Q: The target is a DUF1667 domain-containing protein.

Target sequence: MTKNITCVICPSGCNIVVEGKGTDISSVKGNRCPRGKEYAINEFKCPVRTLTSSVAVRHGEQPVFSVRTTGPVPKDKIKECMGVITSLEVEAPIGMYQQIVHNISDTGVDVVATTCIKRV

Starting minibinder: GRIEREWFEEKEKGDRLIIEQFIEIDGFINAIVYFYRKNILYLVFGVEFKSSEKEEAKKIVDEIVELQ

Structure prediction before any mutation:
């Protein structure tokens, strides 16, 4: 399998061609630095992305609060993760950085509050 | 960072208005999706993609919207 990966490590935006199968990398071409090569290998093996969302709150002074994942999640799990997050309803009060979901969709990543909500 | 490009897409699904906002900054596209019912915002989510993933970002966002 061959993937063209645009490196985002620096402004150069190298187009890196990675060949391999699953986690077995057979070639990496087009990188201009070791960090670009490492980035492209990781992106080939397991692309990851950052998620944020609102979540419904019961008995809060406002009807929703914000959350984020504590780290990026695998790209192929974004839909599953967002399905979980968008279906949540949590009881106020909500504390800043309160853990809302542990190990979302078996990613090793948690979901935490990024705002606080007082109870009414 | 500074916004390099920004565009919006609007959808209606039943009694819902859905606005998809895509903001390109420094090699990334931030997709932010807003859901309104009867002019009340009730859900917002965001996903960060690479600028090279514009078509895939749209597809994934639309799939998440369909789950709602």
């Amino acid at each position: 399998m061959t993937k063209n990966i645009t490196c985002v490590i620096c402004p150069s935006g190298c187009n890196i061609v990675v060949e391999g199968k699953g986690t077995d990398i057979s070639s990496v071409k087009g990188n201009r630095c070791p960090r670009g090569k490492e980035y492209a290998i990781n992106e080939f093996k397991c692309p990851v992305r950052t998620l944020t969302s609102s979540v419904a709150v019961r008995h809060g002074e406002q009807p929703v609060f914000s959350v984020r994942t504590t780290g990026p999640v695998p790209k192929d799990k974004i839909k599953e993760c967002m399905g979980v997050i968008t279906s949540l309803e949590v009881e106020a009060p909500i504390g800043m950085y309160q853990q809302i979901v542990h190990n979302i969709s078996d990613t090793g990543v948690d979901v935490v509050a990024t705002t606080c909500i007082k109870r009414v | 960072g500074r916004i390099e490009r920004e565009w919006f897409e609007e959808k209606e699904k039943g009694d819902r208005l859905i606005i998809e906002q895509f903001i390109e900054i420094d090699g990334f596209i931030n997709a932010i999706v807003y859901f309104y019912r009867k002019n009340i915002l009730y859900l917002v989510f965001g996903v960060e993609f690479k600028s090279s993933e514009k078509e895939e970002a749209k597809k994934i966002v639309d799939e998440i919207v369909e789950l709602q």

A: Every structure and outcome discussed here is computed rather than measured.

Q: What does Phe28Lys, in the binder's third strand, do?

A: It gives a better predicted binder, which becomes the incumbent, the design that further mutations build on. Phe28 rests against target Val8, whereas the lysine has no lasting partner, so the contacts don't explain the gain.

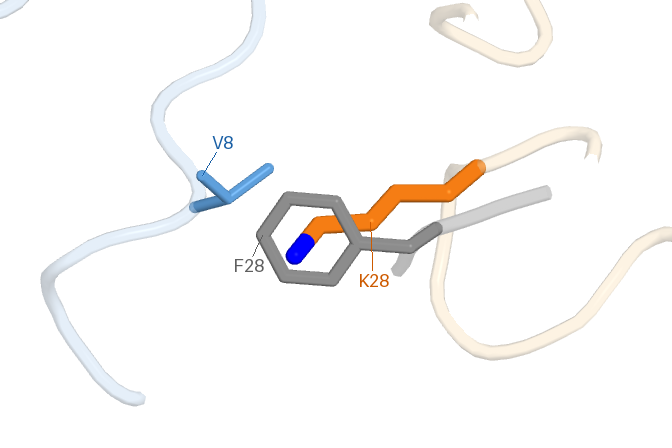
Phe28Lys beside target Val8, with the old side chain gray, the new one orange and the target blue. Each close-up shows one of several predicted models, with close polar atoms joined by dashes; the discussion ignores those that don't recur across predictions.

Q: And Glu63Arg, in the binder's helix?

A: The modelled interaction gets much weaker. Glu63 forms a salt bridge with target Lys79, and with arginine the binder has no reliable placement. Setting one positive charge against another is the likely cause.

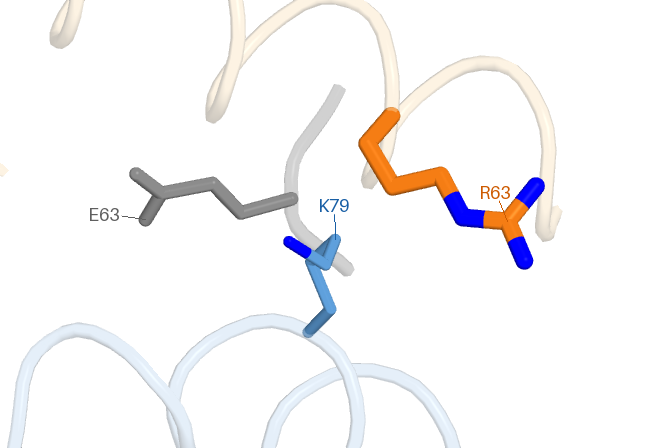
Glu63Arg with target Lys79.

Q: What about Phe45Ile in the fourth strand, with Ile64Met in the helix?

A: This variant is far inferior by the score. Phe45 lies against target Ser53 and Met82, and Ile64 against target Lys79 and Met82. No dependable complex emerges after the change. Reshaping the nonpolar cover over Met82 may be responsible, but either mutation could do that.

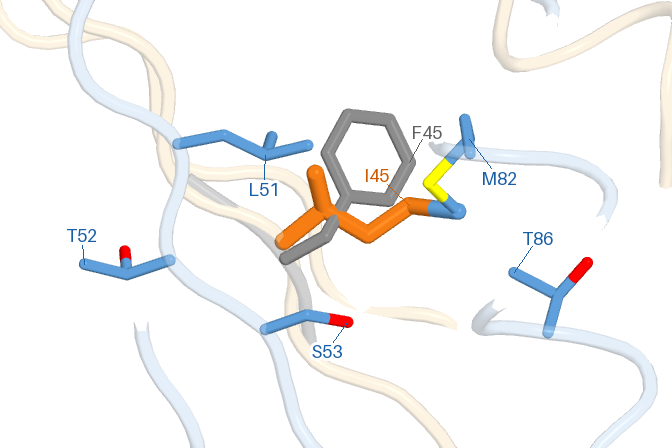
Phe45Ile among target Leu51, Thr52, Ser53, Met82 and Thr86.

Q: How does Glu53Tyr, in a binder loop, fare?

A: It is about level by the score, so the incumbent stays. Glu53 makes salt bridges with target Arg49 and Lys75 but sits near the like-charged target Glu43. Tyrosine instead meets target Lys3, Phe44 and Pro47 and hydrogen bonds to the backbone of Glu43 and Phe44. The binder shifts, and its Val47 leaves target Ile78 for Val48. Gains and losses appear to cancel.

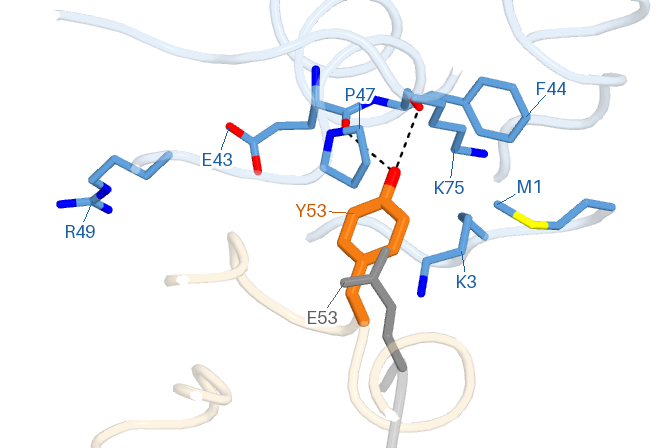
Glu53Tyr with target Lys3, Glu43, Phe44, Pro47, Arg49 and Lys75.

Q: What happens with Phe45Met alone?

A: The result is a much poorer predicted binder. In place of a ring seated on target Ser53 and Met82, there is no trustworthy arrangement at all. Methionine is also nonpolar, which suggests that this spot wants the broad, rigid shape of phenylalanine as well as its greasiness.

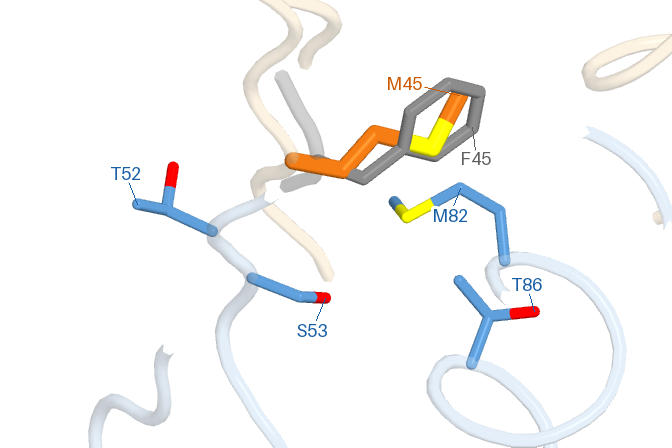
Phe45Met near target Thr52, Ser53, Met82 and Thr86.

Q: And Phe49Arg in the fourth strand, with Glu56Val in the helix?

A: The modelled interaction gets weaker. Binder Phe49 only grazes target Arg49 and Ile78, while Glu56 has a salt bridge to target Lys75. Neither replacement holds a contact, and the binder sits differently. Losing the bridge could hurt, as could adding positive charge near the target's arginine.

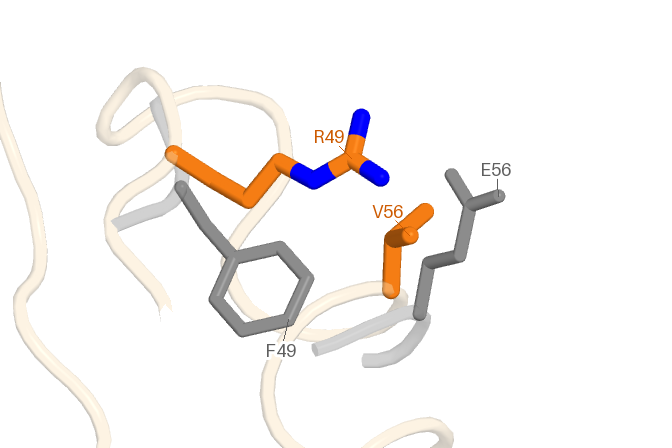
Glu56Val and Phe49Arg, with the old binder superimposed on the new pose.

Q: What do Leu43Val and Phe45Asn, both in the fourth strand, do?

A: They make a far poorer predicted binder. Leu43 normally leans on target Thr86, and Phe45 on target Ser53 and Met82, but this variant cannot be placed with confidence. A small polar asparagine probably suits Met82 badly, though the shorter valine may contribute.

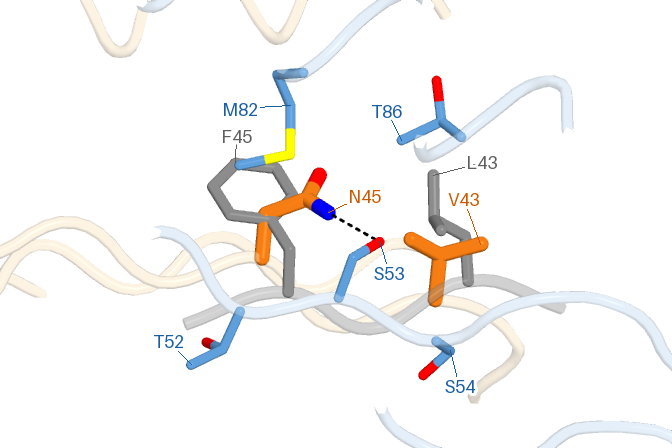
Phe45Asn and Leu43Val with target Ser53, Ser54, Met82 and Thr86.

Q: How about Glu48Leu, along the same strand?

A: It is inferior by the score. Glu48 pairs backbone to backbone with target Thr50, and with leucine the docking becomes uncertain. Leucine could make the same hydrogen bond, so the contacts leave this loss unexplained.

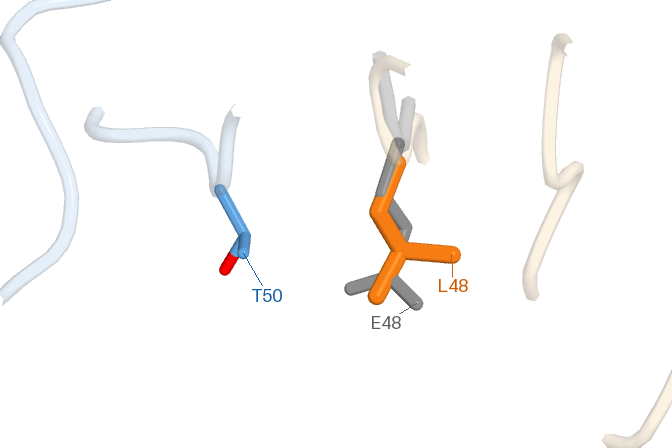
Glu48Leu beside target Thr50.

Q: What comes of Gly27Lys in a loop, with Gly46Ser in the fourth strand?

A: The modelled interaction gets stronger, and both mutations join the incumbent. Ser46 keeps glycine's backbone pairing with target Thr52 and also hydrogen bonds to it through its hydroxyl. Lys27 bonds to the backbone of target Pro11, where glycine has no regular contact, while binder Val47 loses target Leu51. Either new bond might help, and serine generally suits a strand better than glycine.

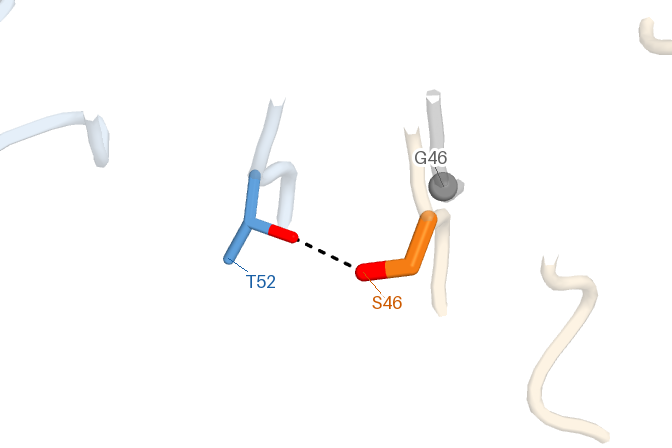
Gly46Ser next to target Thr52.

Q: What does Lys50Met, at the end of that strand, change?

A: The score hardly moves, and the incumbent stands. Lys50 hydrogen bonds to target Tyr39 and the Thr6 backbone, forms a salt bridge with target Glu43, and touches target Val8 and Arg49. Methionine keeps only the Arg49 contact, while binder Lys28 reaches Val8. Relief of the repulsion between lysine and Arg49 may offset the lost bonds.

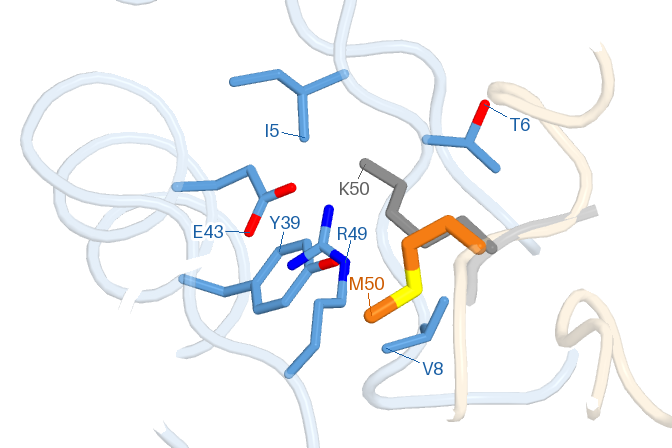
Lys50Met amid target Thr6, Val8, Tyr39, Glu43 and Arg49.

Q: And Glu53Ala, in the loop that follows?

A: It is about as good a predicted binder, and is not kept. The salt bridges to target Arg49 and Lys75 give way to a contact with target Pro47. The binder shifts, its Val47 trading target Ile78 for Val48 and Leu51. As with tyrosine, the bridges seem replaceable.

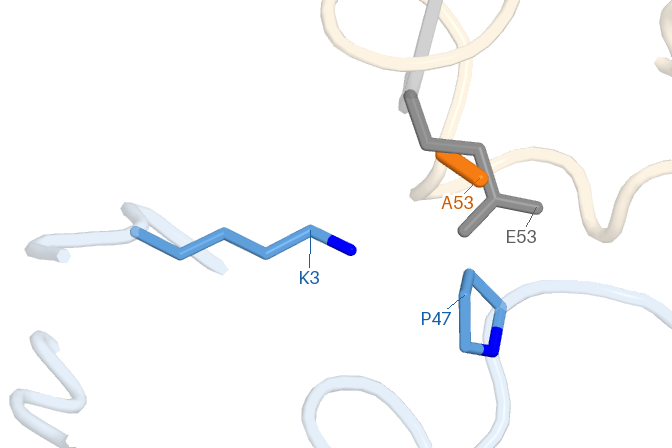
Glu53Ala with target Lys3 and Pro47, the old binder overlaid on the new pose.

Q: What about Lys28Ala together with Leu43Glu?

A: The modelled interaction becomes far weaker. In the incumbent, Lys28 has no persistent contact and Leu43 sits against target Thr86; the variant finds no convincing position. Putting a charge into that packing site is the likelier culprit, although the mutations aren't separated.

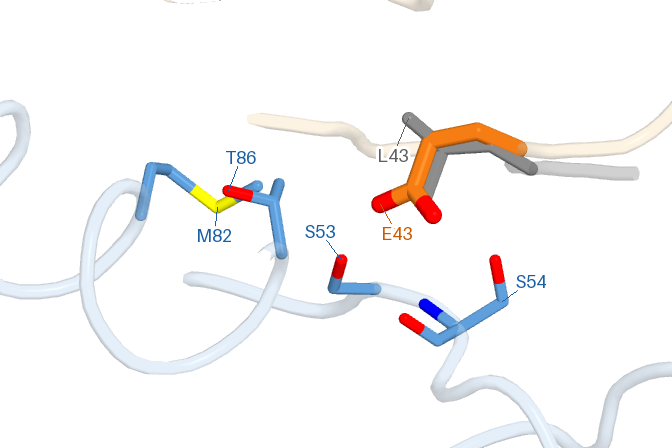
Leu43Glu near target Ser53, Ser54, Met82 and Thr86.

Q: How does Lys50Pro do?

A: It is superior by the score and becomes the incumbent. Proline gives up the lysine's polar bonds but still touches target Val8 and Arg49, without the charge conflict. Binder Phe49 now settles on target Arg49, and Glu63 gains a salt bridge to target Lys79. Since methionine also removes the charge yet brings no gain, proline's shape or rigidity probably matters.

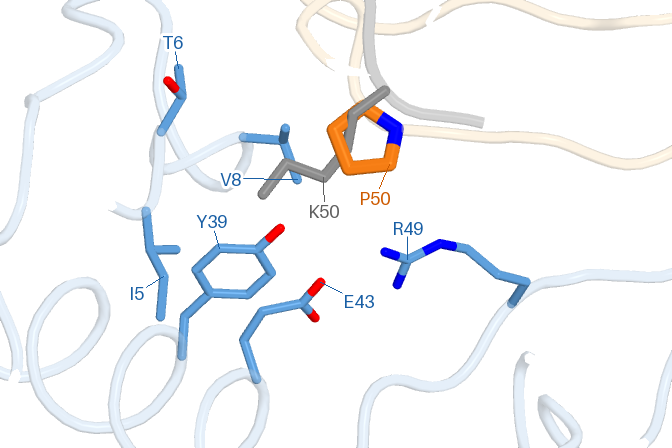
Lys50Pro with target Thr6, Val8, Tyr39, Glu43 and Arg49.

Q: What if Phe45Ala is combined with Glu63Gln and Leu67Gly in the helix?

A: That makes a poorer predicted binder. Ala45 keeps target Met82 but loses Ser53, Gln63 lacks the salt bridge to target Lys79, and Gly67 drops leucine's faint contact with that lysine. Binder Ser46 also loses its side-chain bond to target Thr52. Less packing, lost charge and a helix loosened by glycine could each play a part.

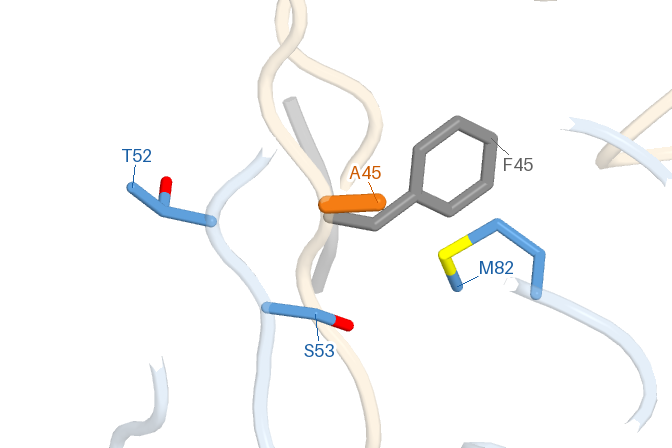
Phe45Ala beside target Thr52, Ser53 and Met82.

Q: And Ser46Ala?

A: The modelled interaction is essentially unchanged, so serine stays. Alanine retains the backbone pairing with target Thr52 and loses the hydroxyl's bond, which therefore seems to add little.

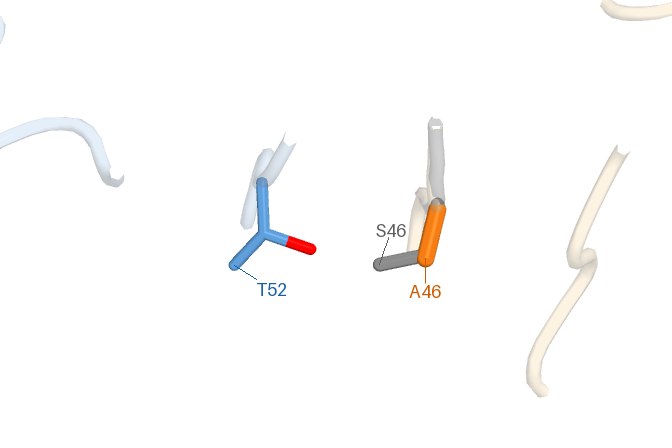
Ser46Ala with target Thr52.

Q: What does Val44His, in the fourth strand, do?

A: It yields a better predicted binder and is carried forward. Histidine preserves valine's backbone bonds to target Ser54, adds one to target Ser53 and rests against Ser54, although binder Gln68 loses its hydrogen bond to target Thr86. A polar ring plausibly suits this serine-rich surface better than valine.

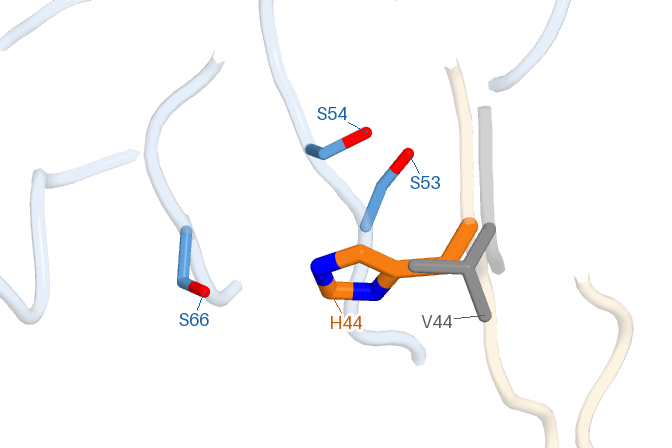
Val44His among target Ser53, Ser54 and Ser66.

Q: How about Lys27Glu, Phe45Ile and Val47Asn together?

A: By the score, they are greatly inferior. The original residues touch target Gly13, Ser53 with Met82, and Ile78, respectively, and their replacements leave no credible complex. This fits the other losses involving Phe45, but the charge reversal or a polar asparagine facing Ile78 could also hurt.

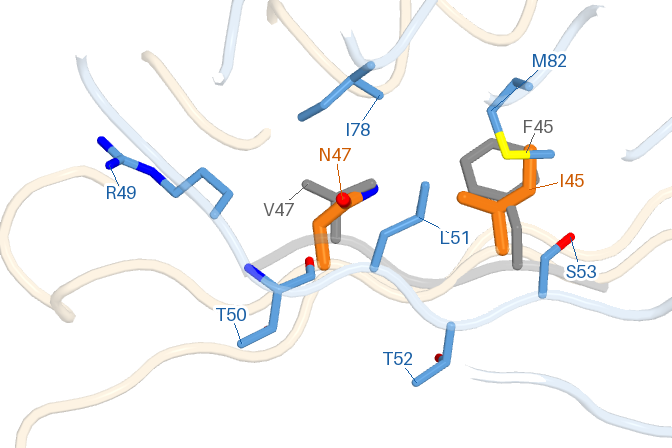
Phe45Ile and Val47Asn with target Leu51, Ser53, Ile78 and Met82.

Q: And Glu10Ile in the first strand, Ile29Leu in the third and Glu63Asp in the helix?

A: The modelled interaction gets stronger, making this the incumbent. Positions 10 and 29 have no regular target contact before or after. The shorter Asp63 stays negative but loses the salt bridge and only brushes target Lys79, against which binder Leu67 now rests. Binder Lys27 leaves target Gly13. These contacts don't clearly explain the gain, and no single mutation can take the credit.

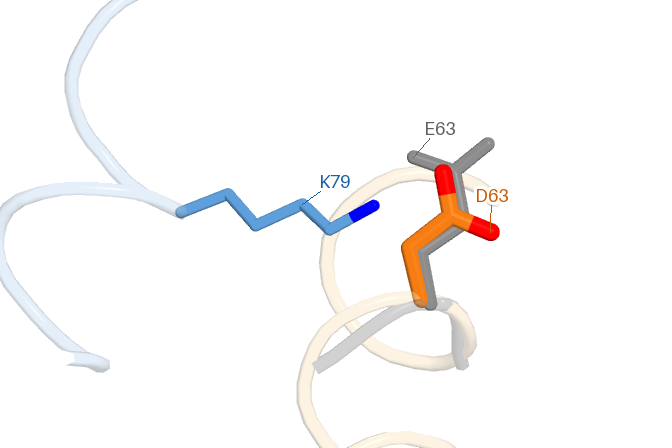
Glu63Asp beside target Lys79.

Q: Which design is best overall?

A: That one, a far better predicted binder than the start. It carries Glu10Ile, Gly27Lys, Phe28Lys, Ile29Leu, Val44His, Gly46Ser, Lys50Pro and Glu63Asp.

Final sequence: GRIEREWFEIKEKGDRLIIEQFIEIDKKLNAIVYFYRKNILYLHFSVEFPSSEKEEAKKIVDDIVELQ

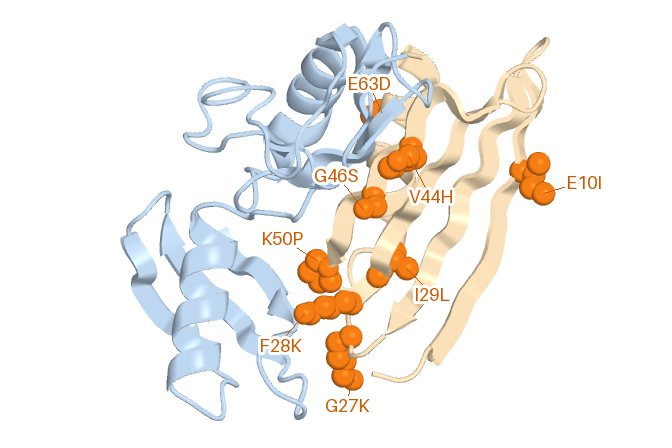
The final complex, with the target pale blue, the binder pale orange and the side chains that differ from the start as orange spheres.

Q: What does this target want from a binder?

A: The predictions favor a strand whose backbone pairs with target Ser54, Thr52 and Thr50 through binder positions 44, 46 and 48. They favor histidine at 44, which in the final design also hydrogen bonds to target Ser66, a small serine or alanine at 46, and glutamate over leucine at 48.

Alongside these, they favor nonpolar side chains: Leu43 on target Thr86, Val47 on target Ile78, Pro50 on target Arg49 and, most clearly, Phe45 on target Ser53 and Met82. From the helix, Ile64 helps cover Met82, while acidic residues at 56 and 63 face target Lys75 and Lys79. Binder position 53 is tolerant, despite its salt bridges.

The predictions argue against replacing Phe45 or putting a positive charge at 63. Less certainly, since the evidence comes from combined mutations, they disfavor charged or polar residues at 43 and 47 and the removal of Glu56.